Side-chain changes in a minibinder against a sigma-70 region 4 protein

The starting design is a 67-residue minibinder that lays its second and third helices against the helices of its target, an RNA polymerase sigma-70 region 4 domain-containing protein from Bacillales.

Target: MNAKEYLSQAFSLDQLINCKLEQVAVLRNHALKVTSVIQSDPVQGSKQRSPMENTLVKLMNLEQEIDADIDRLVALKQELKEFVAEIENPSHKLVLELRYLGGSTWEEVAALMGYDLRWIYRLHSKALKEANQLLERK

Starting binder: SEIEKIIKRLSDPIVRLAAFILFRDYQNSARHAKKLGNESNLGHVYLKRAEESFEELIELLEKAFSQ

Helix 2 supplies most of the interface. Its early residues, from I14 to L22, cover a largely nonpolar patch around target L32 and T35, while its far end meets target I70 and the acidic E63, D67 and D71. Helix 3 rests on target I17 and L21, and both helices engage target R28. All structures and outcomes described here are computed predictions that no experiment has verified.

Each variant is made from, and compared with, the best design so far, called the incumbent.

1. L36F enlarges a helix 2 leucine that rests on target I70, and E39D shortens a loop residue with no lasting target contact. The pair is predicted to destabilize the complex greatly. No reliable binding arrangement emerges, so crowding by the ring near target I70 is only a possible cause.

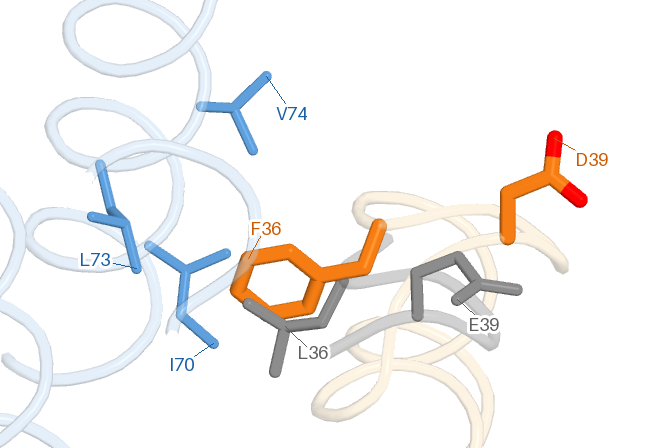
L36F and E39D beside target I70, L73 and V74, with old side chains gray, new ones orange and target residues blue. The close-ups each come from a single predicted structure, whose polar contacts are dashed; only those that persist from model to model count as bonds in the text.

2. L22P replaces a helix 2 contact with target L32, while E56R reverses a helix 3 charge paired with target R28. Severe destabilization is predicted, and the binder's placement becomes uncertain. Either change could be responsible, since proline disrupts helices and arginine would face another positive charge.

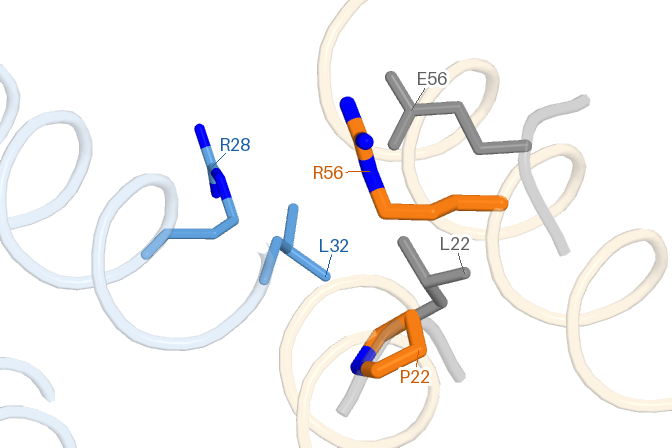
E56R and L22P with target R28 and L32.

3. S11K alters a loop residue with no steady partner, I14G removes a side chain lying on target T35 and I38, and N28F replaces one touching target E63. Predicted stability is about the same, and the starting design stays. G14 only grazes the target, while F28 meets target E63 and I66. Binder H32 and S53 lose hydrogen bonds to target E63 and R28, respectively, so gains and losses may cancel.

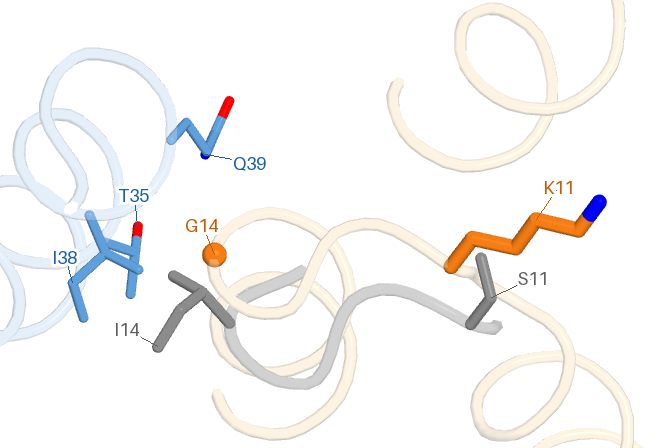
I14G and S11K with target T35, I38 and Q39.

4. D25Y replaces a helix 2 aspartate that forms a salt bridge with target R28 but lies near the like charge of target E63. This change is predicted to destabilize the complex strongly. Tyrosine touches target V24, R28 and E63 without the bridge, and binder I14, A18 and I21 lose contacts at target T35 or L32, with I14 shifting toward target M52. The lost charge and added bulk probably unseat the helix.

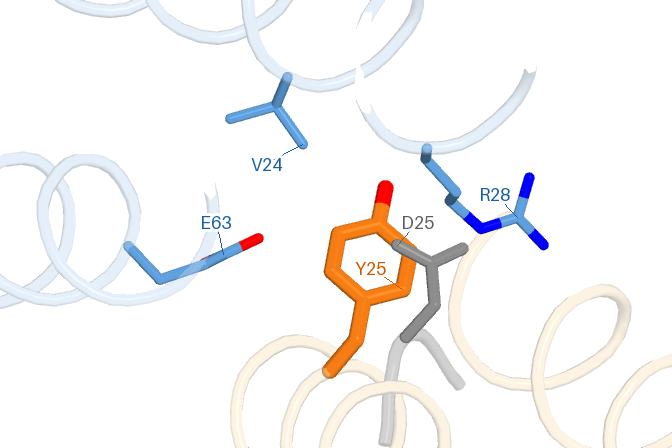
D25Y with target V24, R28 and E63.

5. N28F returns with H32N and E55N. Binder N28 touches target E63; H32 hydrogen-bonds to target E63 and D67 and lies against I66 and I70; E55, on helix 3, has no steady partner. The combination is predicted to stabilize the complex and becomes the incumbent. F28 spreads across target E63, I66 and D67, N32 keeps the D67 hydrogen bond and I70 contact, and binder R24 gains a salt bridge to target E63. The smaller residue at 32 may accommodate the ring better than histidine did, although no change is tested alone here.

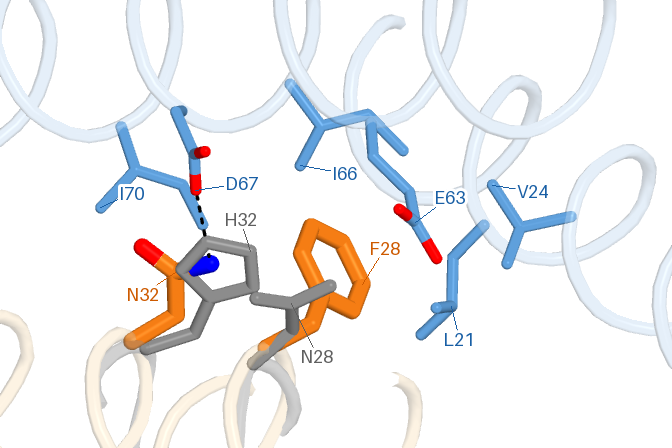
H32N and N28F with target L21, V24, E63, I66, D67 and I70.

6. D12E lengthens a loop residue that brushes target Q39, I21R replaces an isoleucine nestled among target A31, L32 and L56, and R49Q alters a helix 3 residue lying on target L21. The prediction is a large destabilization, with no dependable docking geometry. Forcing a charge into the nonpolar site of binder I21 is the likeliest cause, though the other changes may contribute.

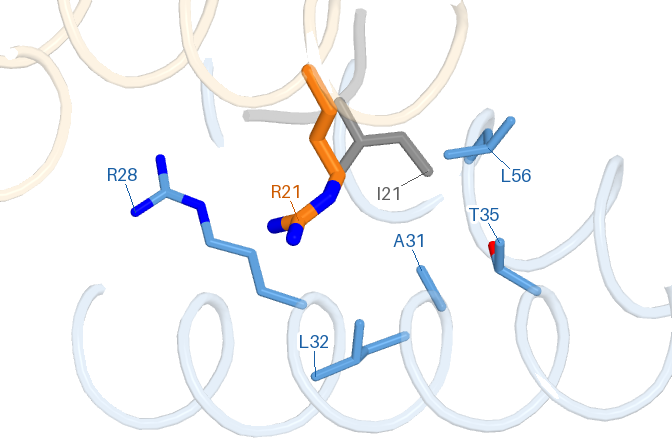
I21R with target R28, A31, L32, T35 and L56.

7. K48E reverses the charge of a helix 3 residue that makes no sustained target contact. The complex is predicted to be about as stable as before, and the change is not kept. The glutamate also finds no partner, which probably explains the indifference.

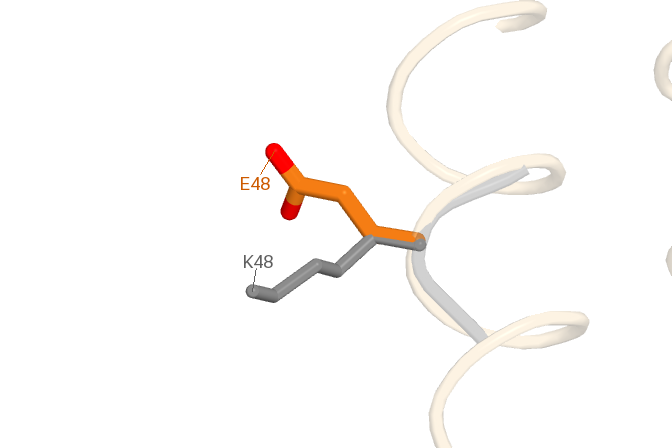
K48E, with no target residue near enough to draw.

8. R31Y exchanges a helix 2 arginine, salt-bridged to target D67, for an aromatic residue. On its own it is predicted to destabilize the complex severely. The binder can no longer be placed with confidence, suggesting that this charge pair is an important anchor.

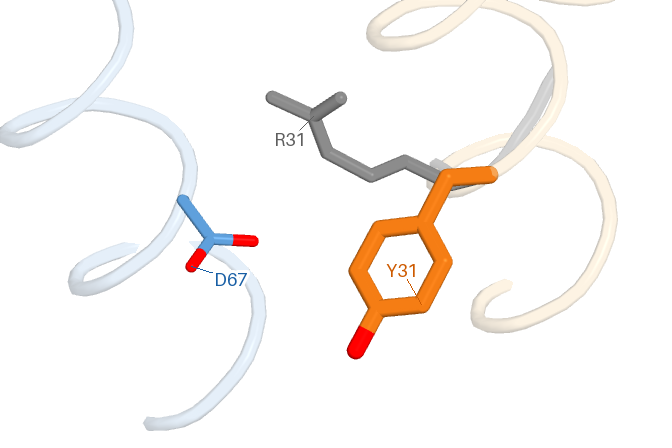
R31Y with target D67.

9. I14Y enlarges the residue against target T35, I38 and Q39, and F28R replaces the ring on target E63, I66 and D67. Together they are predicted to destabilize the complex. Y14 still touches target T35 and I38, while the new arginine bridges to E63 and D67 but leaves I66. Nonpolar coverage may be worth more here than extra salt bridges, although the tyrosine could share the blame.

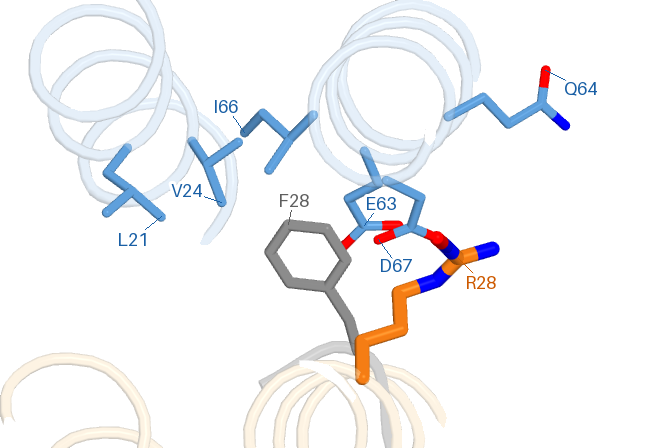
F28R with target L21, V24, E63, Q64, I66 and D67.

10. I14G removes the side chain on target T35, I38 and Q39, and V15A trims a neighbor that skims Q39. This variant is predicted to stabilize the complex, and both changes are carried forward. Each new residue makes only glancing contact, so the contacts do not explain the gain. Glycine cannot take sole credit, having also appeared in the neutral variant 3.

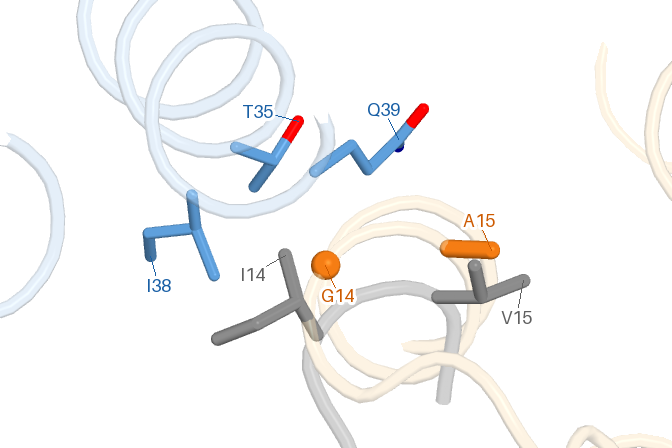
I14G and V15A with target T35, I38 and Q39.

11. F28S puts a small polar residue in place of the ring covering target E63, I66 and D67. Destabilization is predicted. Serine scarcely reaches target D67 and loses the other contacts, so this single change supports the inference that the ring's packing matters.

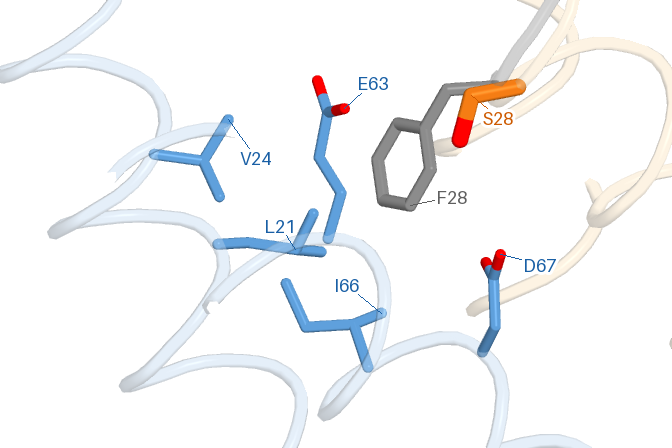
F28S with target L21, V24, E63, I66 and D67.

12. Q27E adds a negative charge at a helix 2 position without a steady target partner. Predicted stability is essentially unchanged, and the incumbent stands. E27 likewise stays clear of the target, presumably leaving its charge little to act on.

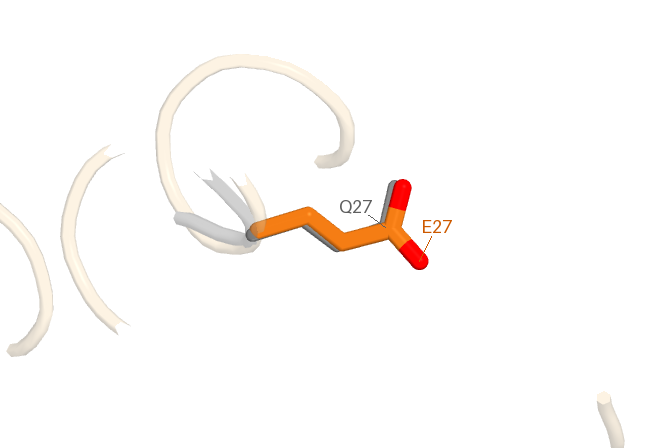
Q27E, with no target residue close enough to show.

13. Y46F removes the hydroxyl from a helix 3 ring lying on target L21 and I70. The change is predicted to stabilize the complex and joins the incumbent. F46 keeps both contacts and adds target I17 and I66, while binder F28 now reaches target L21. Without a polar group to accommodate, the ring probably settles more closely into this hydrophobic surface.

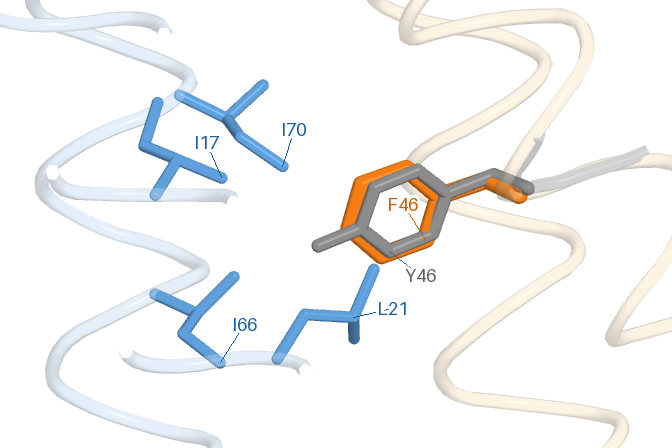
Y46F with target I17, L21, I66 and I70.

14. G14S adds a small side chain where glycine grazes target T35, I38 and Q39, and F28K replaces the ring on target L21, E63, I66 and D67. The result is a predicted destabilization. S14 hydrogen-bonds to the backbone of target T35, though binder A18 loses its contact there. K28 touches target E63 and pairs with D67 but gives up L21 and I66. As in variant 9, charge seems a poor substitute for the ring, with the same caveat that position 14 also changes.

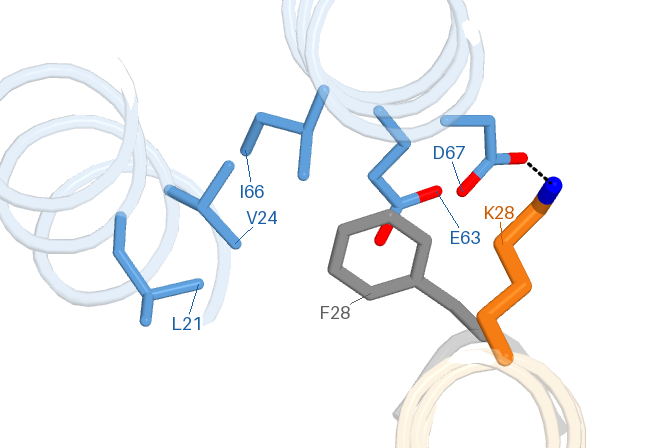
F28K with target L21, V24, E63, I66 and D67.

15. D12N and S40T alter loop residues that lightly touch target Q39 and K77, respectively, and L22I reshapes the side chain on target L32. The set is predicted to leave stability much as it is and is not adopted. I22 and T40 keep the old contacts, and binder N12 and A15 settle against target Q39. Binder S53 loses its hydrogen bond to target R28, perhaps offsetting that gain.

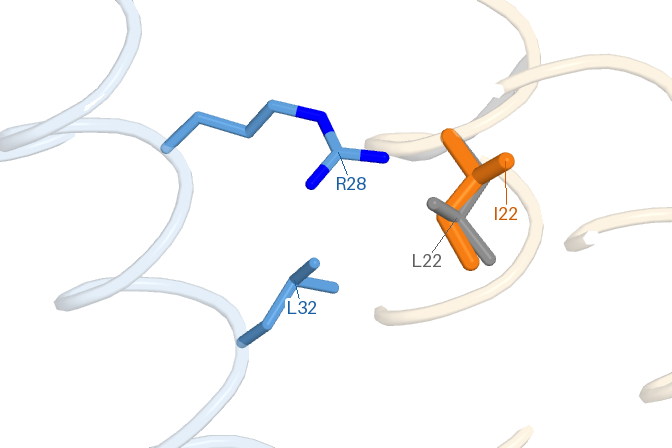
L22I with target R28 and L32.

16. L22E places a charge at the contact with target L32, K35R replaces a lysine that lies on target I70 and pairs with D71, and L42I alters a helix 3 contact with target I17. These changes are predicted to destabilize the complex. The old contacts persist, and E22 adds a salt bridge to target R28, R35 another to D67, and I42 a contact with D14. However, binder F28 leaves target L21 and binder S53 loses its bond to target R28. Those losses, or a carboxylate beside a leucine, may outweigh the new bridges.

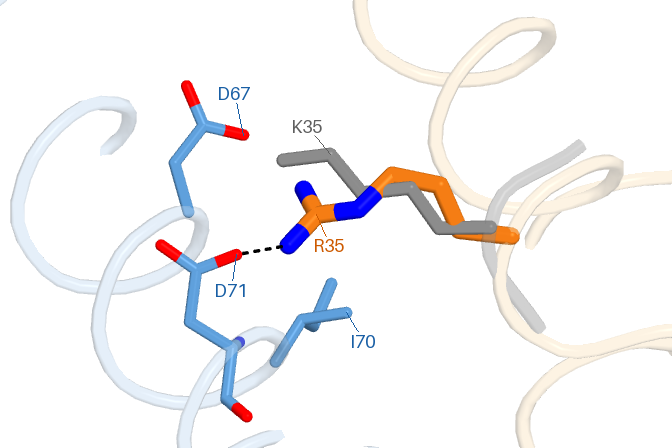
K35R with target D67, I70 and D71.

The best design is variant 13, which carries I14G, V15A, N28F, H32N, Y46F and E55N. Its interface is modelled with confidence, and its complex is predicted to be far more stable than the starting one.

Final binder: SEIEKIIKRLSDPGARLAAFILFRDYQFSARNAKKLGNESNLGHVFLKRAEESFNELIELLEKAFSQ

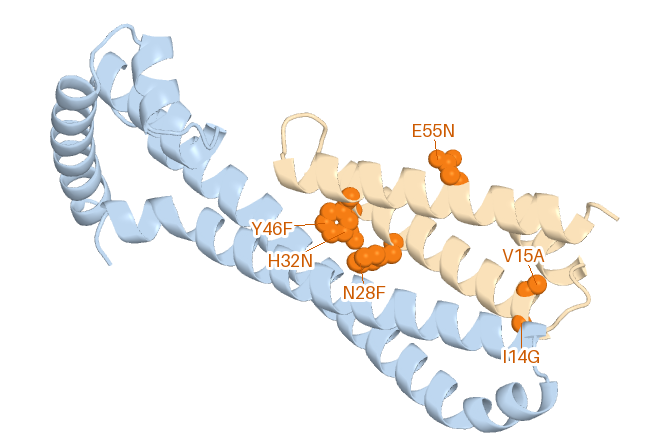
The final complex, with the target pale blue, the binder pale orange and side chains that differ from the start as orange spheres.

Against this target, the predictions favor phenylalanines at binder positions 28 and 46, covering the surface formed by target I17, L21, I66 and I70, with binder L36 and L42 alongside. They also favor keeping nonpolar residues at 17, 18, 21 and 22 over the patch around target L32 and T35, and small residues at 14 and 15 as a pair.

Around this packing, the favored binder matches the target's charges. Binder R24, R31 and K35 face target E63, D67 and D71, with N32 hydrogen-bonding to D67, while binder D25, E56 and S53 hold target R28. Binder positions 27 and 48 tolerate glutamate without benefit.

Single changes argue against trading the salt bridges at 25 or 31 for tyrosine, or shrinking the ring at 28 to serine. Combined changes warn, less certainly, against charge at 21, 22 or 28, proline in helix 2, a ring at 36 and arginine at 56. Extra salt bridges bring no predicted advantage where nonpolar packing is lost along with them.